The surface this nanobody covers on FliW, a flagellar assembly factor from Campylobacterota, is a patchwork of loops, short helices and a little strand, where acidic side chains sit beside hydrophobic ones. Every structure and binding verdict here comes from computation, with no experimental measurement behind it.

Target sequence: MQYQVKSTILGFESVECVELNEIDELFSTLRSCDGSVSFTLVNPYALREYSFNLPIAVRVLLDINEDSKVMVYNIAVIQDPLDESCINFLAPLIFNQDNATMAQAVLDVKNHPGLGLAEPIKKFKA

Starting nanobody: QVQLQESGGGLVQAGDSLRLSCTTSGSTSGIYLFGWFRQAPGEEREFGASIVSSYFIDYADSVKGRFTISRDNAKNTVYLQMNSLKAEDTAVYYCAAGRRGLGLRLESVKYWGQGTQVTVSS

Predicted complex (target, then binder):
Amino acid sequence: MQYQVKSTILGFESVECVELNEIDELFSTLRSCDGSVSFTLVNPYALREYSFNLPIAVRVLLDINEDSKVMVYNIAVIQDPLDESCINFLAPLIFNQDNATMAQAVLDVKNHPGLGLAEPIKKFKA
Amino acid sequence: QVQLQESGGGLVQAGDSLRLSCTTSGSTSGIYLFGWFRQAPGEEREFGASIVSSYFIDYADSVKGRFTISRDNAKNTVYLQMNSLKAEDTAVYYCAAGRRGLGLRLESVKYWGQGTQVTVSS
């Protein structure tokens, strides 16, 4: 499914359209619509308790209300071996499925002390 | 609520293969981790295998190399392929589901199936 980018993904300001494709319960791919940029995404809810205060600016940009179908993913920097890949839990990608819009939210570190910028997947081993 | 239904158990001979299935139904929201446990008569229920992704699978040492867990999301089904079965694999096999993580522990299981009997004769 394609989404319009309503606030820039950090470091990729020219990306205005993305396509989200699910791989499995943990991994998804996100590609710019022209195919020039690709991200690996992780479903945080498969790994940990994950909650945050959605910035009001993002809620307005995406037109989110209590009935909205919202998805949350985090960008992962893939490493070899795969369980060394790191996840940025302080900058979730927010998708409104109802209007096909998305944005990156940047979370305040002081209000989210349990979330890290580069947490390895292996941290969530049983 | 999540409901788990196992199938595929039975009586086989040592060295045979058997494939167990676990169909999930109901509201699976917030349930990402699936696995298999087993319980021999007079023993505690023990971990067999778990899956959260085809890239993150965990096995007990006793079954590693012989058993394979997989998931078909389109069919809402988790499989356990059991090869080179031994008499000591005789047990009731339980499908299990938990909320999250890279591996499933007994204390973190939220939902259990009713179990399916696997009997391996020598």

Numbering runs sequentially along each chain, not by an antibody scheme. Mutations are always in the binder, and each step is built on and compared with the current lead, the best design so far.

The first step pairs F34→M in CDR1 with F56→Y in CDR2. F34 has no lasting contact with FliW, while F56 rests against the target's L26, F27, L82, D83 and I121. Grafting these onto the starting design improves its predicted grip, and both carry forward. Y56 keeps the hydrophobic contacts and hydrogen-bonds to D83, so it plausibly suits a greasy patch with an acidic rim. M34 makes no steady contact. Elsewhere, the binder's N73 gains a hydrogen bond to target E25 as its R71 loses a salt bridge there. Neither mutation can take sole credit.

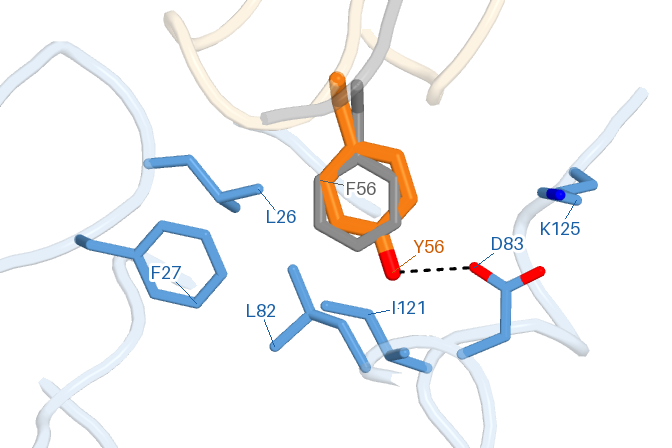
F56→Y beside target L26, F27, L82, D83 and I121, with the old side chain gray, the new one orange and the target's residues blue. The close-ups each come from a single predicted structure, whose polar contacts are dashed; the discussion ignores those that don't recur across predictions.

Next come Y32→R in CDR1 and Y55→H in CDR2. Y32 lies against the target's E25, Y45 and A46, and Y55 against its F27 and L82. For predicted binding, the pair is very harmful. The variant has no reliable placement on FliW, so there are no new contacts to read. Both replacements are more polar, which may suit these partly hydrophobic sites poorly.

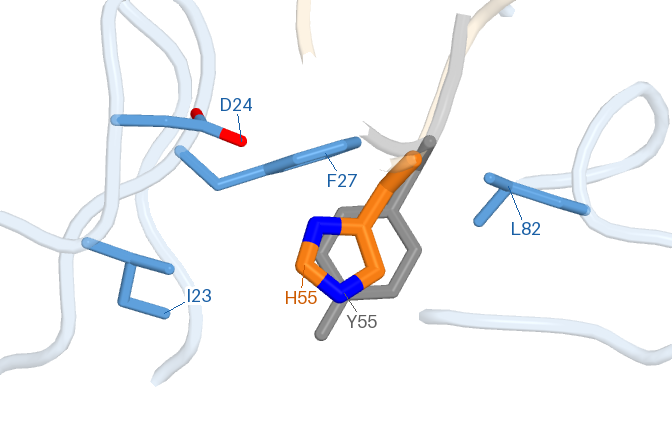
Y55→H with target I23, D24, F27 and L82.

Then I57→A in CDR2 joins R100→Y in CDR3. I57 has no steady partner, whereas R100 runs along target residues A46 through E49 and forms a salt bridge with E49. This variant is a keeper, predicted to bind better, and becomes the current lead. Y100 covers the same stretch, the binder's R99 takes over the salt bridge, and A57 stays out of contact. A ring for packing with a neighbor supplying the charge may be a better division of labor, though I57→A could also contribute.

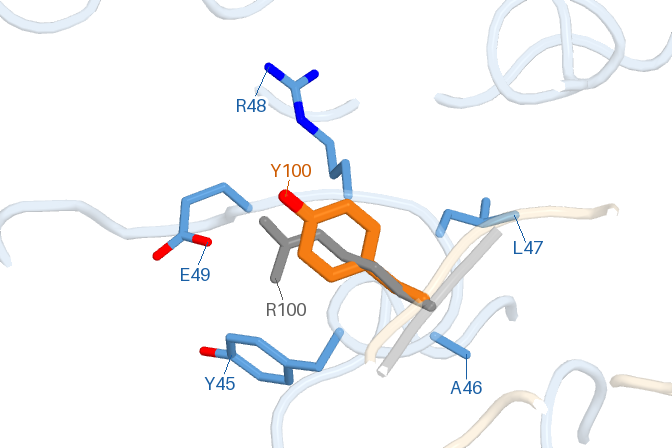
R100→Y along target A46, L47, R48 and E49.

Y55→R and Y56→R replace the adjacent CDR2 tyrosines, which share the target's F27 and L82, with Y56 also bonding to D83. Predicted binding goes down sharply, and no dependable complex emerges. Acidic residues are nearby, but flexible, charged arginines are probably poor covers for the hydrophobic surface between them.

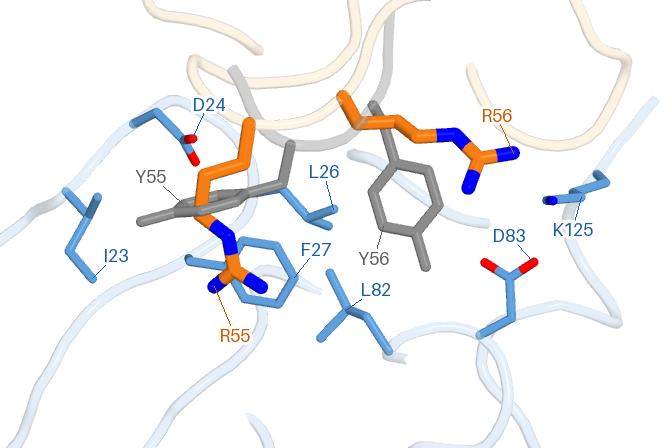
Y55→R and Y56→R overlaid on the earlier design's pose, near target D24, F27, L82 and D83.

The following step combines Y32→R with G101→L in CDR3. Y32 touches target E25, Y45 and A46, and G101 makes a backbone-to-backbone hydrogen bond with that same A46. Set against the target, the variant shows a large loss in predicted affinity, and its position is uncertain. Glycine allows close approaches and unusual backbone angles, so leucine may disturb that bond, although losing the tyrosine could be enough.

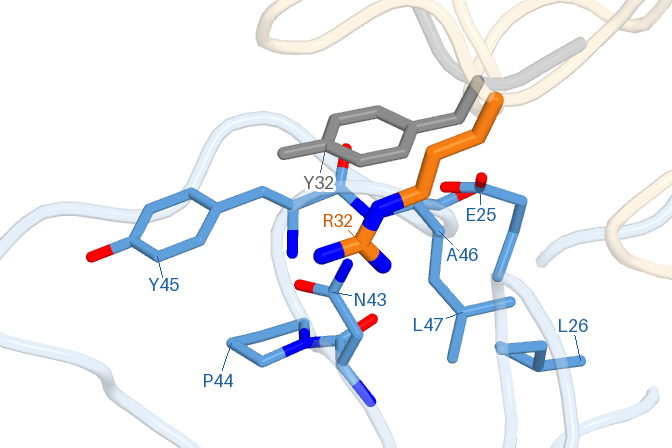
Y32→R overlaid on the earlier design's pose, near target E25, Y45 and A46.

Y32→F removes the hydroxyl from the ring beside target E25, Y45 and A46, while S54→R changes a CDR2 residue whose backbone hydrogen-bonds to target D24. Putting both into the current lead greatly loosens its predicted grip, leaving no trustworthy pose. The contacts do not explain this well, since the ring survives and arginine could offer the same backbone bond.

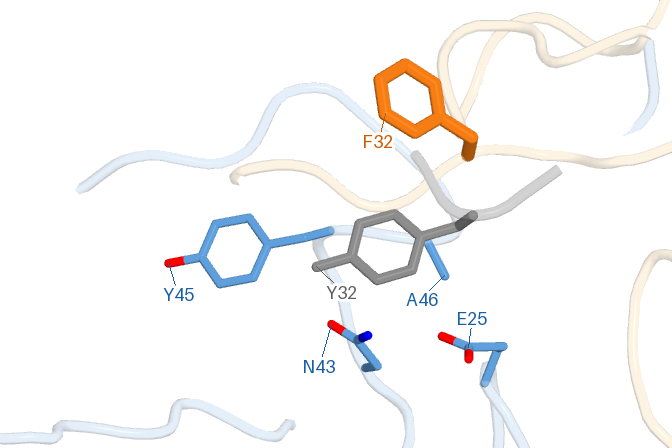
Y32→F overlaid on the earlier design's pose, with target E25, N43, Y45 and A46.

Y56→G takes away the ring that covers target L26, F27, L82 and I121 and bonds to D83. With it, G101→D adds an acid at the backbone link to A46. For computed binding, the combination is badly damaging, and the nanobody finds no convincing placement. Glycine would leave the hydrophobic patch bare, and aspartate may be unwelcome so close to an acidic target.

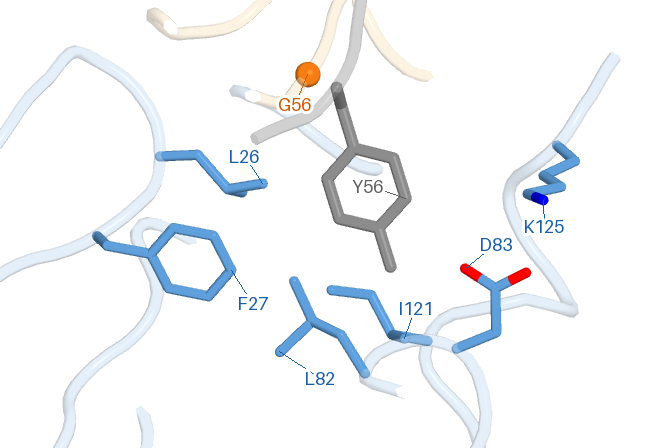
Y56→G overlaid on the earlier design's pose, among target L26, F27, L82, D83 and I121.

Y32→A and G101→S bring small side chains to the positions that meet target A46, one through a ring and one through its backbone. This variant is dropped, as it is predicted to bind far worse, with no settled pose. Alanine cannot span E25 and Y45 as tyrosine does, and even serine may be too much at 101.

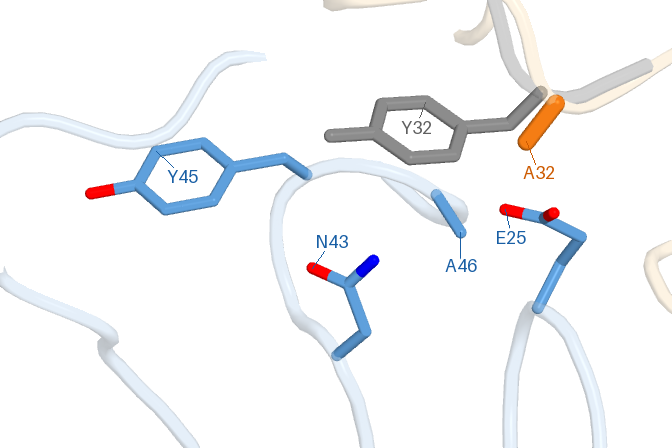
Y32→A overlaid on the earlier design's pose, near target E25, Y45 and A46.

The next set is S53→L, S54→Y and G101→P. Both CDR2 serines hydrogen-bond to target D24, S53 also touches L26 and F27, and G101 bonds to A46. Modelled binding falls steeply, and the complex cannot be placed with confidence. Leucine lacks serine's hydroxyl, and proline restricts the backbone and has no amide hydrogen to donate, so either anchor could be lost.

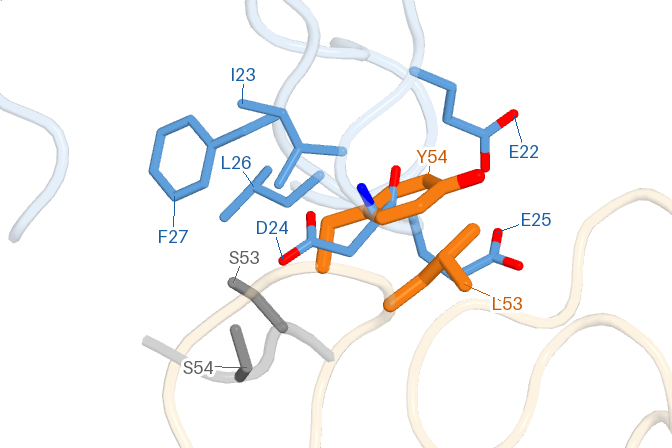
S53→L and S54→Y overlaid on the earlier design's pose, along target D24, E25, L26 and F27.

Further along CDR3 come L102→D and R105→W. L102 nestles among target L47, I121, F124 and K125, with a backbone-to-backbone bond to F124, while R105 only grazes A126. The result is a large loss in computed affinity, with no credible pose. Putting a charge into a largely hydrophobic pocket is the likelier cause, though the tryptophan is not tested separately.

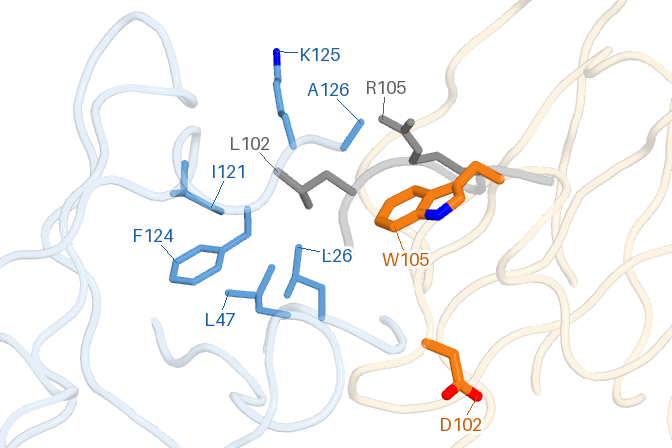
L102→D and R105→W overlaid on the earlier design's pose, near target L47, I121, F124 and A126.

S54→K and D58→N in CDR2 arrive with G103→V in CDR3. Of the old residues, only S54 has a steady contact, its backbone bond to target D24. Adding these to the current lead tightens its predicted grip, and all three carry forward. K54 keeps the bond, N58 stays out of contact, and V103 now leans on the target's K125. That extra packing may help, as may a more positive CDR2 facing an acidic surface, though K54 shows no salt bridge. Lysine's acceptance here also suggests that positive charge alone does not explain the earlier result with S54→R.

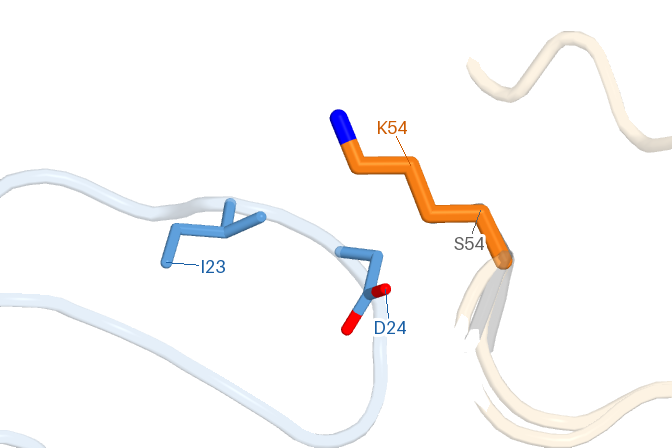
S54→K beside target I23 and D24.

Y55→F, R99→M and G101→H alter the ring against target F27 and L82, the salt bridge to E49 and the backbone link to A46, respectively. For predicted binding, the trio is severely harmful, and no clear pose remains. Methionine cannot form the salt bridge and histidine may crowd the backbone, so the mild change at 55 is hard to judge.

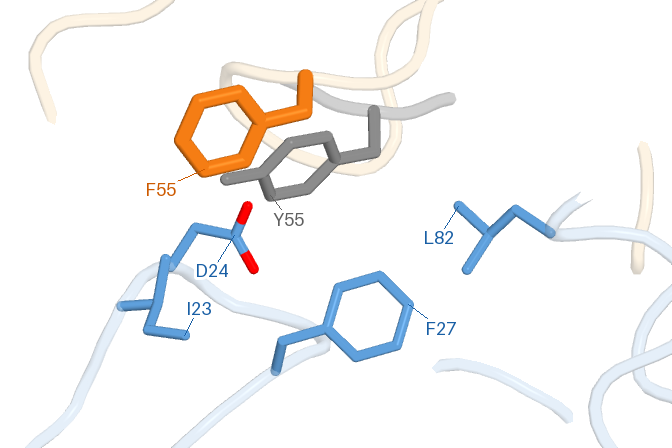
Y55→F overlaid on the earlier design's pose, with target I23, D24, F27 and L82.

G101→V and V103→Y enlarge the residues on either side of L102, which meet target A46 and K125 respectively. This variant is set aside, with much weaker predicted binding and an unreliable pose. Tyrosine may be too bulky at 103, but the wider pattern points to 101, where replacements of very different size and polarity all accompany large losses.

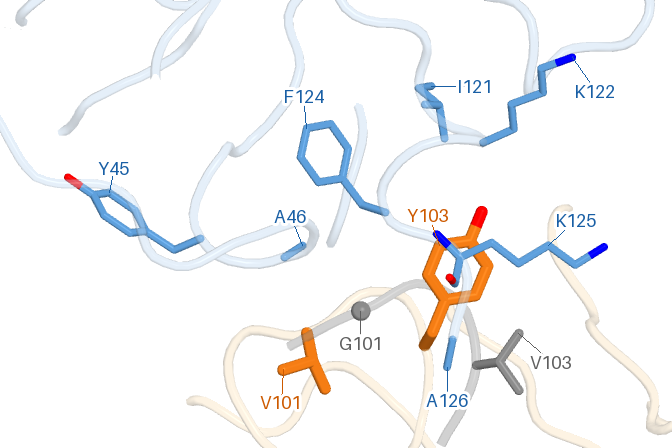
G101→V and V103→Y near target Y45, A46, F124 and K125.

Another step combines K54→N, Y55→I and Y100→R. K54 bonds to target D24 through its backbone, Y55 covers F27 and L82, and Y100 lines A46 through E49. Expected binding drops a long way, and the model cannot settle on a complex. Arginine at 100 is compatible with the starting pose, so suspicion leans toward CDR2, where isoleucine may not reproduce tyrosine's flat face.

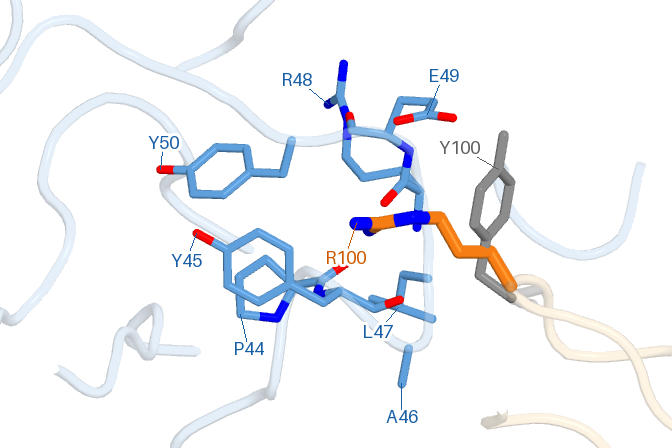
Y100→R overlaid on the earlier design's pose, along target A46, L47, R48 and E49.

S53→F replaces the small residue that bonds to target D24 beside L26 and F27, and Y100→D replaces the ring along A46 through E49. The variant suffers a heavy loss in predicted affinity and has no well-defined placement. Phenylalanine, like leucine before it, adds bulk and removes the hydroxyl, while aspartate offers little packing and may repel E49.

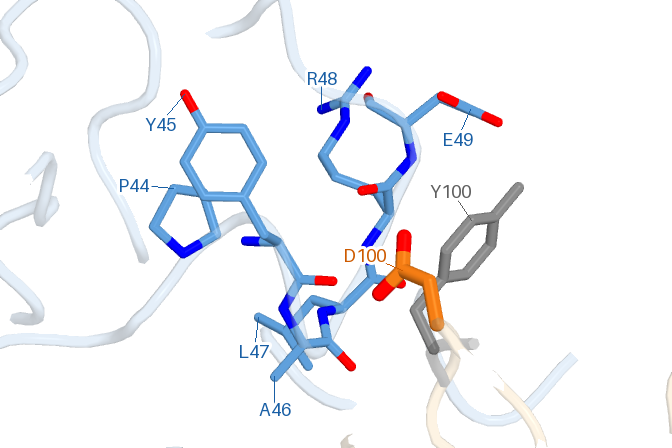
Y100→D overlaid on the earlier design's pose, near target A46, L47, R48 and E49.

Y32→E and Y100→E put acids in place of the tyrosines that touch target E25 and E49 and flank A46. Introducing them greatly weakens the current lead's predicted grip, again without a believable pose. Each probably gives up aromatic packing while bringing like charges together.

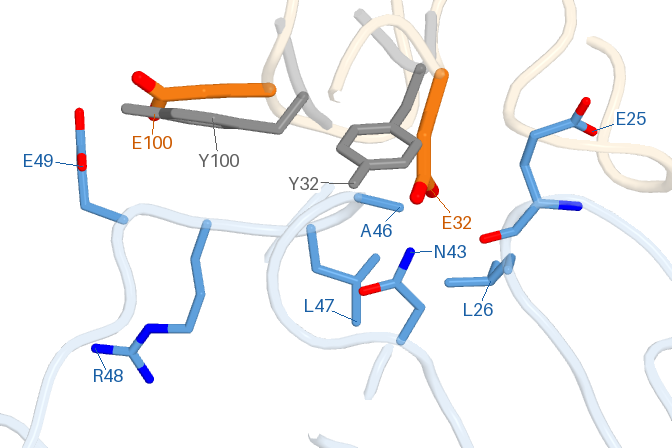
Y32→E and Y100→E overlaid on the earlier design's pose, near target E25, A46, R48 and E49.

Y32→W, Y56→F and L102→V each stay within a chemical family. Y32 touches target E25, Y45 and A46, Y56 bonds to D83 and now reaches K125 as well as its hydrophobic patch, and L102 sits among L47, I121, F124 and K125. For modelled binding, the set is strongly detrimental, although this time there are contacts to inspect. W32 keeps the same partners. F56 loses the D83 hydrogen bond and the K125 contact, and V102 retains its backbone bond but no longer reaches L47 or I121. The missing hydroxyl and the underfilled pocket are both plausible causes.

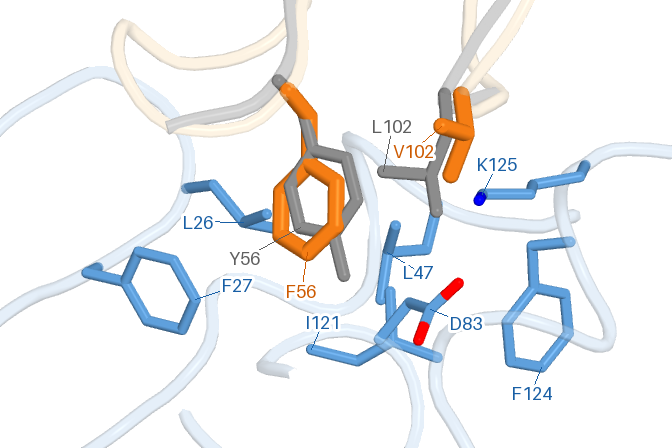
Y56→F and L102→V among target L26, F27, L47, D83, I121 and F124.

The best design overall carries F34→M, S54→K, F56→Y, I57→A, D58→N, R100→Y and G103→V. Its interface is confidently modelled, and it is predicted to bind far better than the starting nanobody.

Final sequence: QVQLQESGGGLVQAGDSLRLSCTTSGSTSGIYLMGWFRQAPGEEREFGASIVSKYYANYADSVKGRFTISRDNAKNTVYLQMNSLKAEDTAVYYCAAGRYGLVLRLESVKYWGQGTQVTVSS

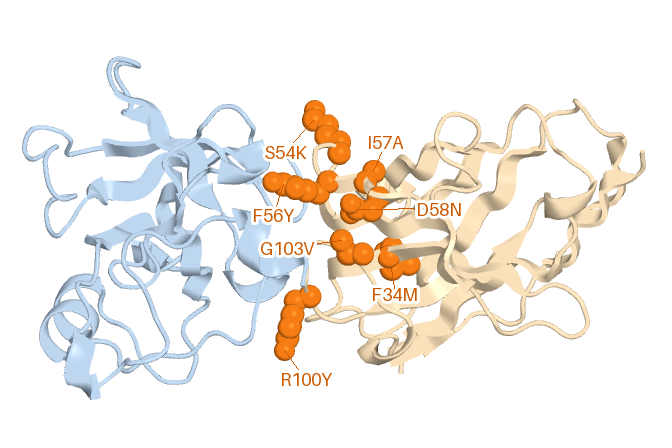
The whole final complex, with the target pale blue, the binder pale orange and side chains that differ from the start as orange spheres.

So what does FliW want? Because the mutations come in groups, each preference is an inference. The predictions favor tyrosines at binder positions 55 and 56 over the target's F27 and L82, with Y56 also bonding to D83, and at 32 and 100 around target A46. They favor a leucine at 102, long enough to reach target L47 and I121, with a modest hydrophobic neighbor such as V103 against K125.

Around this packing, the predictions favor polar partners for the target's acids: a small serine at 53 and the backbone of 54 for D24, framework N73 for E25, and R99 for E49. Position 101 appears best left as glycine for its backbone bond to target A46. The things to avoid are bulk at 53, any side chain at 101, charged or small replacements for the rings at 32, 55 and 56, a shorter residue at 102, and acids at 32, 100 or 102.